# Editing a minibinder against a YaeQ family protein

The starting design was a 68-residue minibinder that laid two helices and their connecting loop across the strands of its target, a YaeQ family protein from the Terrabacteria group. All structures and binding effects here were computed rather than measured, and may be mistaken.

Target sequence: MALSATVFKVELGVSDIDHGYYADHTLTVARHPSETDERMVVRLLAFGLRAHRLSDVDGELAFGAGLSTPGVPDLRLADYTGRILEWINVGQPDERALSKAASQADQVLLFPFAAGVATWWRTVRPKVGRLANLSVVQIPHPPVQQLAQTVDRRVSAQVMVMEGLVTMTVGGVDVTFTPEPLE

Starting design: SEEEARRAYREAEEMVKHFLKWARKVYSEEIIRQAFERLKKKLGKNPLNAPLIEELERGVKEILEAKQ

Computed backbone of the complex, before any changes:
Amino acid sequence: MALSATVFKVELGVSDIDHGYYADHTLTVARHPSETDERMVVRLLAFGLRAHRLSDVDGELAFGAGLSTPGVPDLRLADYTGRILEWINVGQPDERALSKAASQADQVLLFPFAAGVATWWRTVRPKVGRLANLSVVQIPHPPVQQLAQTVDRRVSAQVMVMEGLVTMTVGGVDVTFTPEPLE
Amino acid sequence: SEEEARRAYREAEEMVKHFLKWARKVYSEEIIRQAFERLKKKLGKNPLNAPLIEELERGVKEILEAKQ
């Protein structure tokens, strides 16, 4: 239970044309006071980008508490045996947090989005390069900043993916961008 | 196979219906116009999708007129 968290009710439509996934989700998302609206938006985006996996597995895609705590996923895809298929973090964690995640899940997906991603990745990349199950995909910061300004406690949002182009709509503001894999 | 063709058509139909639902609800006119052209091109790769292209065209026209 996230004491003092702000609770957001989000109706999220996902049109993942690249994976043939079309579904609507009613989400209750807790935001801890230390979490920015930007970070919460990227957690919602990550849900939209990975929801198509629910067609492939008998399991659940679930939000964490919205805390940037090492060793805790921000979003988790797990099957009904409790096996973590995808450990998802947003932001720019250090090597120890990434190594721990990689040891506990089939795949680790990381979505850095804030200022300073290039500097952070240059620092971390040499230390995590041997982790075969880590994928890093940058979300451009300006779109995140725009979407964060429109988040409300009750909001409709949409994620559309077509030919690698992502359109996210939150509260009437649309942004379109291409996520950038980092090597 | 005939089963594969039916499955592909059902997926295309779901794509069109889901797009129109959200276009009516939240998408801006700019997003609708851009996505419409890409969806029409994708559907057009298979001539069996002609009825879905017509449904898409009709739905987009109605939505854009309602926004004006």

On the binder's first helix, His18, Lys21 and Trp22 converged on target Asp24. In the loop, Tyr27 hydrogen-bonded to target Gln158, and Ser28 to target Asp174. Along the second helix, Ile31, Ala35, Arg38 and Leu39 covered a patch that included target Met160, Met162 and Thr167. This design was the first baseline, the running best against which variants were compared.

## His18→Tyr, Trp22→Asn and Lys25→Asp

When His18→Tyr, Trp22→Asn and Lys25→Asp were introduced, the predicted verdict for binding was severe impairment. The variant could not be placed reliably. Binder His18 and Trp22 had hydrogen-bonded to target Asp24, and Lys25 had paired with target Glu11. Lost packing and charge repulsion could both have contributed.

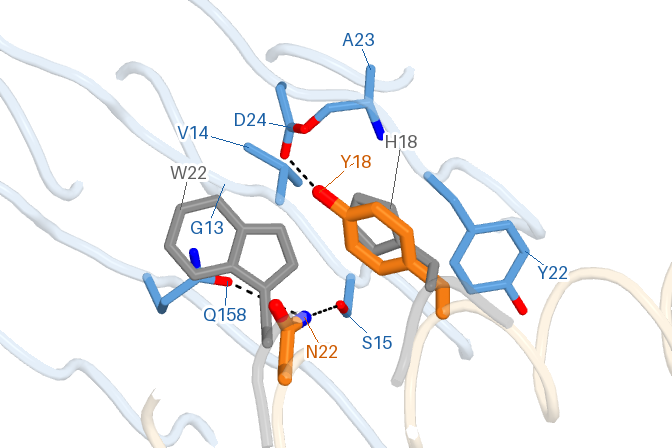
His18→Tyr and Trp22→Asn near target Ser15, Tyr22 and Asp24, with old side chains gray, new ones orange and target residues blue. Dashes in these pictures mark polar contacts in a single prediction; the discussion ignores those that don't recur across predictions.

## Trp22→Thr and Ser28→Lys

This variant carried Trp22→Thr and Ser28→Lys; predicted affinity fell far below the baseline. No dependable pose emerged. Threonine was probably too small to replace an indole that had reached target Leu12, Gly13, Asp24 and Gln158, and lysine removed the hydroxyl that had bonded to target Asp174.

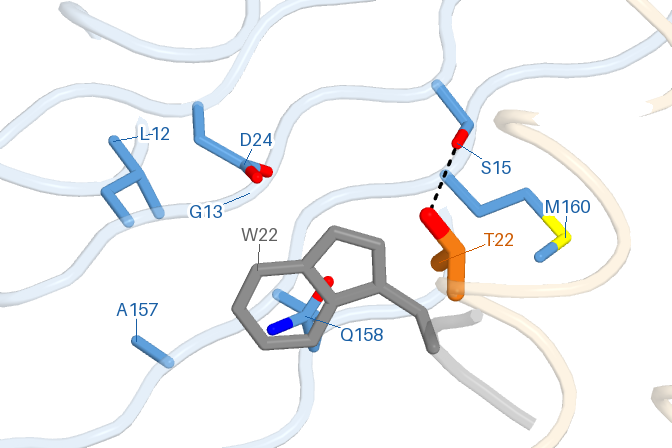
Trp22→Thr beside target Leu12, Asp24 and Gln158.

## Met15→Leu and Ile31→Val

Once the binder acquired Met15→Leu and Ile31→Val, the modelled complex was less stable. Leu15 still met target Ile17 and Tyr22, and Val31 still met target Thr167 and Asp174, so the contacts did not explain the loss.

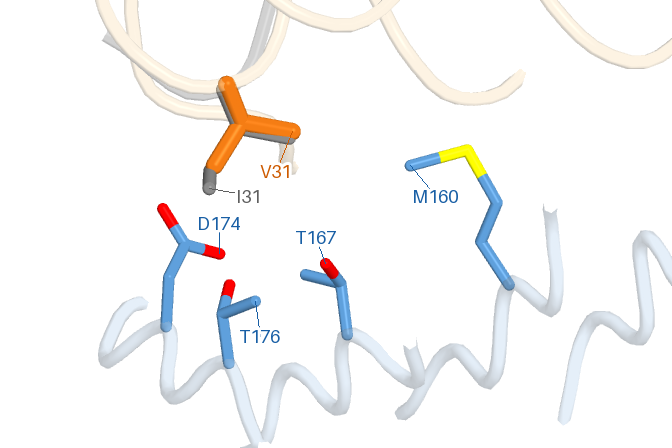
Ile31→Val beside target Thr167 and Asp174.

## His18→Asn and Ala35→Val

With His18→Asn and Ala35→Val introduced, binding was predicted to be heavily impaired. The binder's position became uncertain. Asparagine may have been unable to match the histidine's packing on target Val14, Ser15 and Tyr22, while branched valine may have fitted poorly where alanine had touched target Met160.

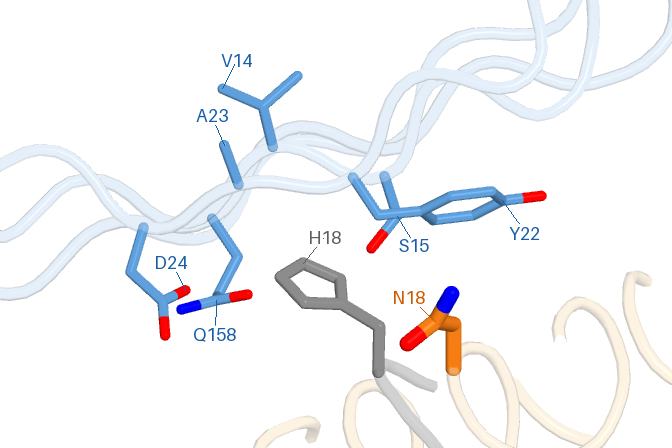
His18→Asn among target Ser15, Tyr22 and Asp24.

## Glu11→Tyr and Leu39→Ala

The binder took Glu11→Tyr and Leu39→Ala; computed affinity dropped sharply relative to the baseline. No trustworthy pose remained. Binder Glu11 had only grazed target Gly20 and Tyr22, whereas Leu39 had rested on target Met162, making lost hydrophobic packing a plausible cause.

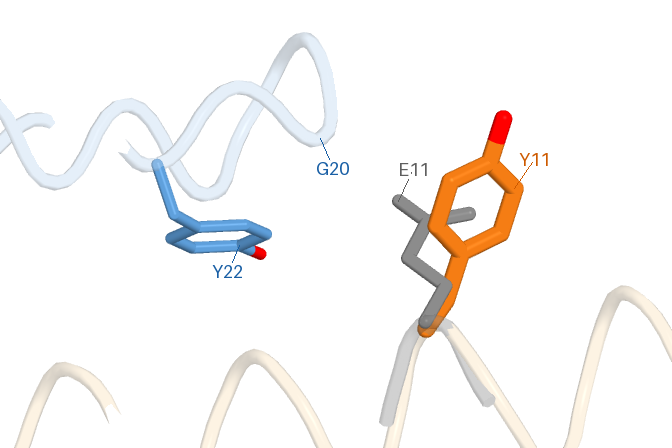
Glu11→Tyr near target Gly20 and Tyr22, with the variant laid onto the earlier design's pose.

## Glu14→Pro, Ile31→Phe and Ala35→Ser

After the binder acquired Glu14→Pro, Ile31→Phe and Ala35→Ser, the complex was predicted to be far more stable. Phe31 kept target Thr167 and Asp174 as partners and also reached target Met160, which Ser35 only brushed. Pro14 lay against target Tyr22 as glutamate had, and binder Val26 picked up target Ser156. Aromatic rings pack well against methionine, which may explain the gain, although no edit was isolated. All three were carried into the new baseline.

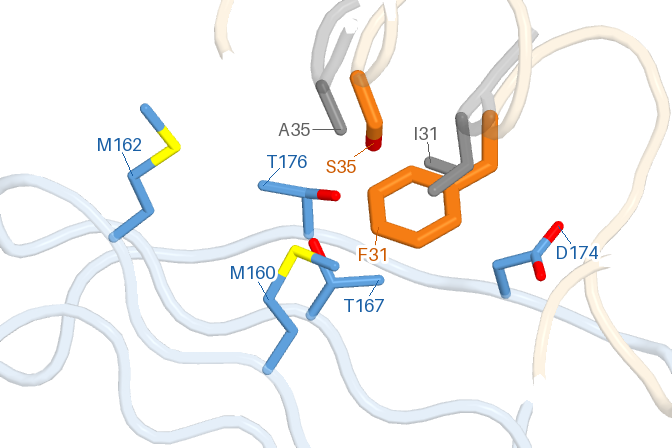
Ile31→Phe and Ala35→Ser beside target Met160, Thr167 and Asp174.

## Phe31→Ile and Ser35→Gln

When Phe31→Ile and Ser35→Gln were introduced, the computed verdict was a large impairment of binding. Binder position 31 lost target Met160, and Lys25 lost its salt bridge to target Glu11. Gln35 packed against target Met160 and hydrogen-bonded to target Thr167, but these additions apparently did not compensate.

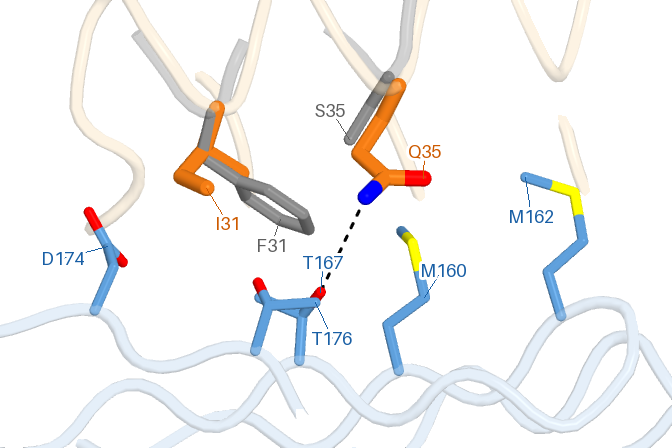
Phe31→Ile and Ser35→Gln beside target Met160 and Thr167.

## His18→Tyr and Val26→Met

This variant carried His18→Tyr and Val26→Met; predicted affinity decreased relative to the baseline. Tyr18 leaned on target Tyr22 and Ala23 without histidine's hydrogen bonds to target Ser15 and Asp24, and neighbouring binder Trp22 lost some packing. These losses may have outweighed Met26's added reach to target Ala157 and Val170.

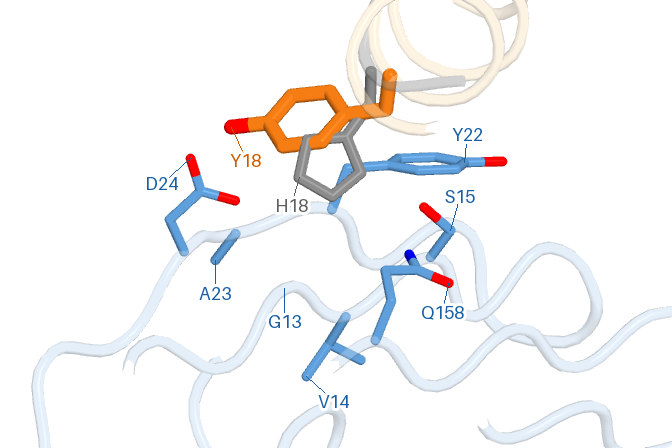
His18→Tyr among target Ser15, Tyr22, Ala23 and Asp24.

## Lys21→Arg and Ser28→Gly

With Lys21→Arg and Ser28→Gly in the binder, the complex was expected to be much less stable. Its arrangement was left in doubt. Arginine preserved the charge that had paired with target Asp24, though in a different shape. Glycine removed a side-chain hydrogen bond to target Asp174 and may have loosened the loop.

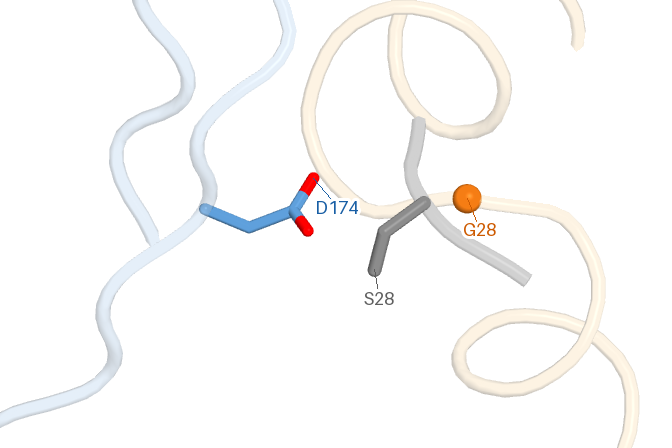
Ser28→Gly near target Asp174, with the variant laid onto the earlier design's pose.

## His18→Asn and Leu39→Ala

Introducing His18→Asn and Leu39→Ala brought a predicted verdict of severely impaired binding. No convincing placement was found. Both helices probably lost support, the first around target Ser15 and Asp24 and the second at target Met162.

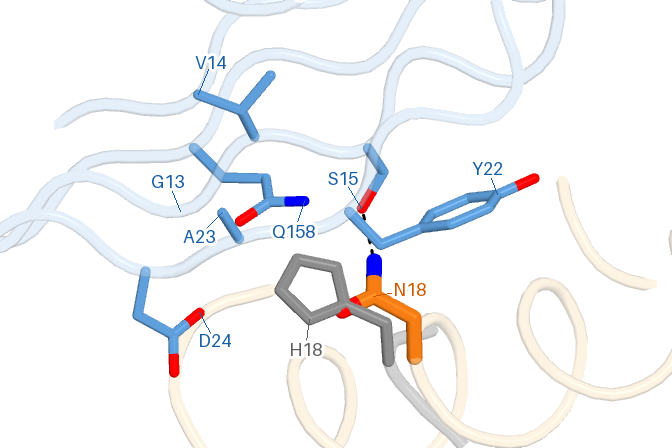
His18→Asn near target Val14, Ser15 and Asp24.

## Glu11→Lys, Pro14→Met and Arg38→Leu

The binder took Glu11→Lys, Pro14→Met and Arg38→Leu; modelled affinity fell below the baseline. Lys11 remained peripheral, and Met14 kept the contact with target Tyr22. Leu38 still touched target Met162 but could not make arginine's hydrogen bond to that residue's backbone, one possible source of the decline.

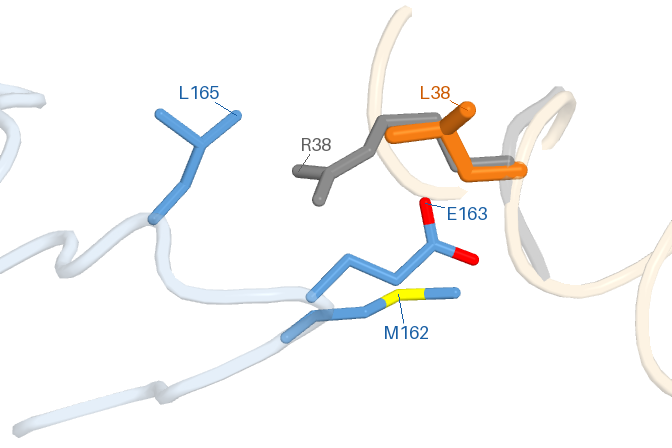
Arg38→Leu beside target Met162, Glu163 and Leu165.

## Met15→Ile, Lys25→Met and Leu39→Ala

Once the binder acquired Met15→Ile, Lys25→Met and Leu39→Ala, the computed complex was far less stable. The new contacts could not be read with confidence. Met25 lacked the charge for a salt bridge to target Glu11, Ala39 offered little to target Met162, and Ile15 changed the shape facing target Ile17 and Tyr22. Any of these could have mattered.

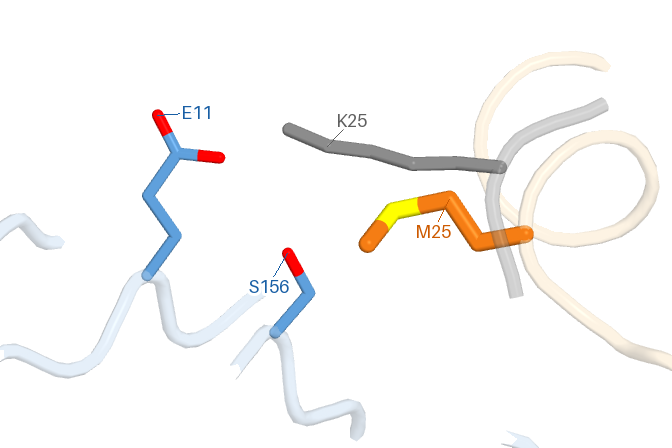
Lys25→Met near target Glu11 and Ser156, with the variant laid onto the earlier design's pose.

## Phe31→Trp and Leu39→Tyr

When Phe31→Trp and Leu39→Tyr were introduced, binding was predicted to suffer greatly. Despite its size, Trp31 lost the contact with target Met160. Tyr39 spread from target Met162 onto target Ile17 and Met160, so the result suggested that fit mattered more here than bulk.

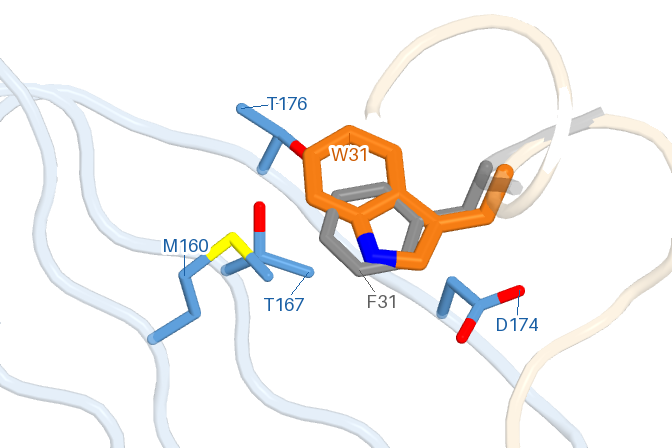
Phe31→Trp beside target Met160, Thr167 and Asp174.

## Tyr27→Asn and Phe31→Ile

This variant carried Tyr27→Asn and Phe31→Ile; predicted affinity increased relative to the baseline. Tyr27 had engaged target Gln158 and Met160. Asn27 instead hydrogen-bonded to the backbone of target Gly171 and Gly172, and to target Asp174 through both its side chain and backbone. A short amide suits the exposed backbone of a glycine-containing turn.

The pose shifted too. Binder Trp22 moved onto target Met160 and Thr167, where Phe31 had been, while Ile31 kept only target Asp174. Binder Lys25 met target Gln158, and Met15 and His18 shed some packing. The new loop bonds and relocated indole may explain why phenylalanine was now dispensable. Both edits were carried into the new baseline.

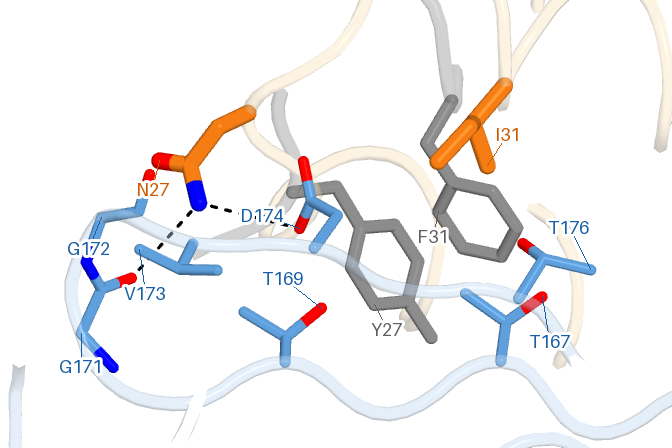
Tyr27→Asn and Phe31→Ile beside target Thr167, Gly171, Gly172 and Asp174.

## Trp22→Met, Arg38→Tyr and Leu39→Ile

After the binder acquired Trp22→Met, Arg38→Tyr and Leu39→Ile, the modelled complex was much less stable. The binder moved: position 22 left target Met160 and Thr167 for Ser15 and Gln158, and position 39 left target Met162 for Ile17. Tyr38 touched target Glu163 without a salt bridge, and Asn27 lost its bond to target Gly171. The disturbance thus seemed to extend well beyond the edited sites.

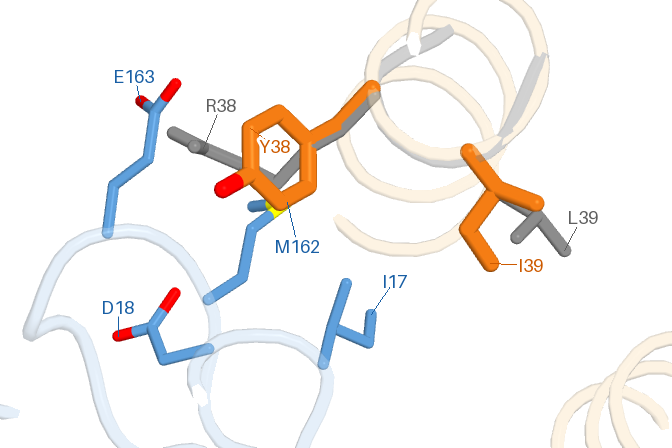
Arg38→Tyr and Leu39→Ile near target Ile17, Met162 and Glu163, with the old binder laid onto the new pose.

## Pro14→Glu and Arg38→Ile

With Pro14→Glu and Arg38→Ile introduced, the predicted verdict for binding was essentially no change. Either residue at binder position 14 only skimmed target Tyr22. Ile38 lay against target Met162 and Glu163 but gave up the salt bridge. New packing, including binder Phe19 on target Ile17, may have offset this. The baseline was kept.

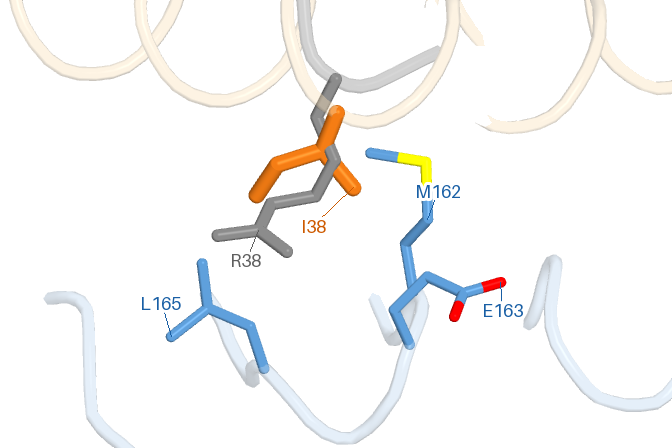
Arg38→Ile beside target Met162, Glu163 and Leu165.

## Glu11→Lys, Ser35→Met and Arg38→Ile

The binder took Glu11→Lys, Ser35→Met and Arg38→Ile; computed affinity roughly matched the baseline. Binder position 11 had no lasting contact before or after. Met35 settled among target Met160, Met162 and Leu165, a hydrophobic gain that perhaps balanced the lost salt bridge to target Glu163. These edits were not carried forward.

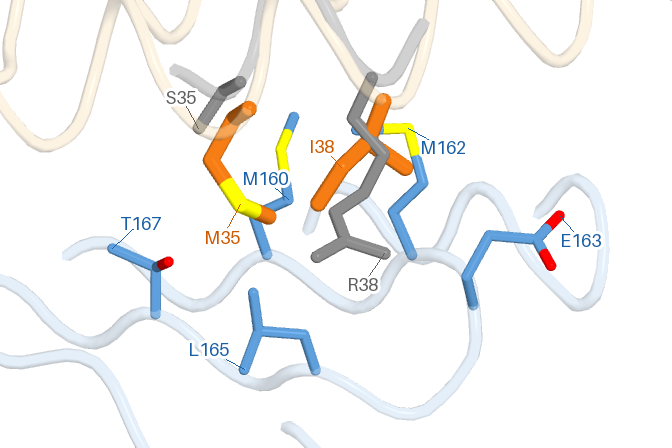
Arg38→Ile and Ser35→Met beside target Met160, Met162, Glu163 and Leu165.

## Glu14→Pro, Tyr27→Asn and Ala35→Ser together

The best design overall differed from the start by Glu14→Pro, Tyr27→Asn and Ala35→Ser, with position 31 back at isoleucine. It was predicted to bind far better than the starting design, through a confidently modelled interface.

Final design: SEEEARRAYREAEPMVKHFLKWARKVNSEEIIRQSFERLKKKLGKNPLNAPLIEELERGVKEILEAKQ

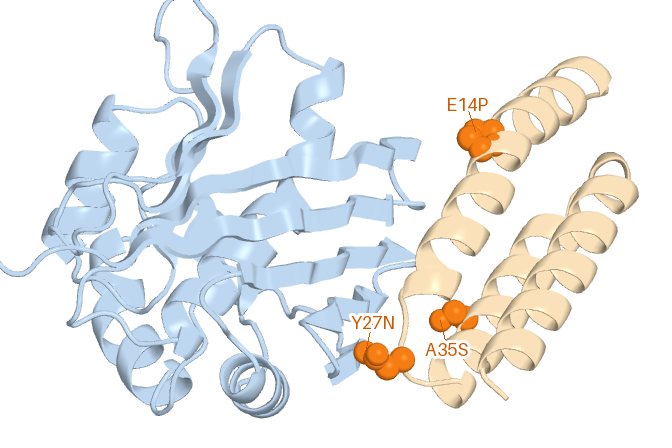
The whole final complex, with the target pale blue, the binder pale orange and side chains that differ from the start as orange spheres.

## What the target wanted

Because edits always came in groups, preferences at single positions remain inferences. In the binder's loop, the predictions favored short polar side chains, with Asn27 bonding to the target's Gly171–Gly172 turn and joining Ser28 at target Asp174. On the first helix they favored Met15 against target Ile17, His18 against target Tyr22, a positive Lys21 opposite target Asp24, and the large ring of Trp22 over target Met160 and Thr167.

On the second helix they favored a medium-sized hydrophobe, Leu39, against target Met162. Position 31 depended on context: phenylalanine suited the earlier pose, while isoleucine served alongside Asn27. Arg38 paired with target Glu163, though isoleucine was tolerated in the final pose, as were changes at binder positions 11, 14 and 35.

The predictions disfavored every variant that replaced binder His18, Trp22, Ser28 or Leu39. They also argued against adding bulk simply to touch more of the target, particularly at the cost of existing hydrogen bonds.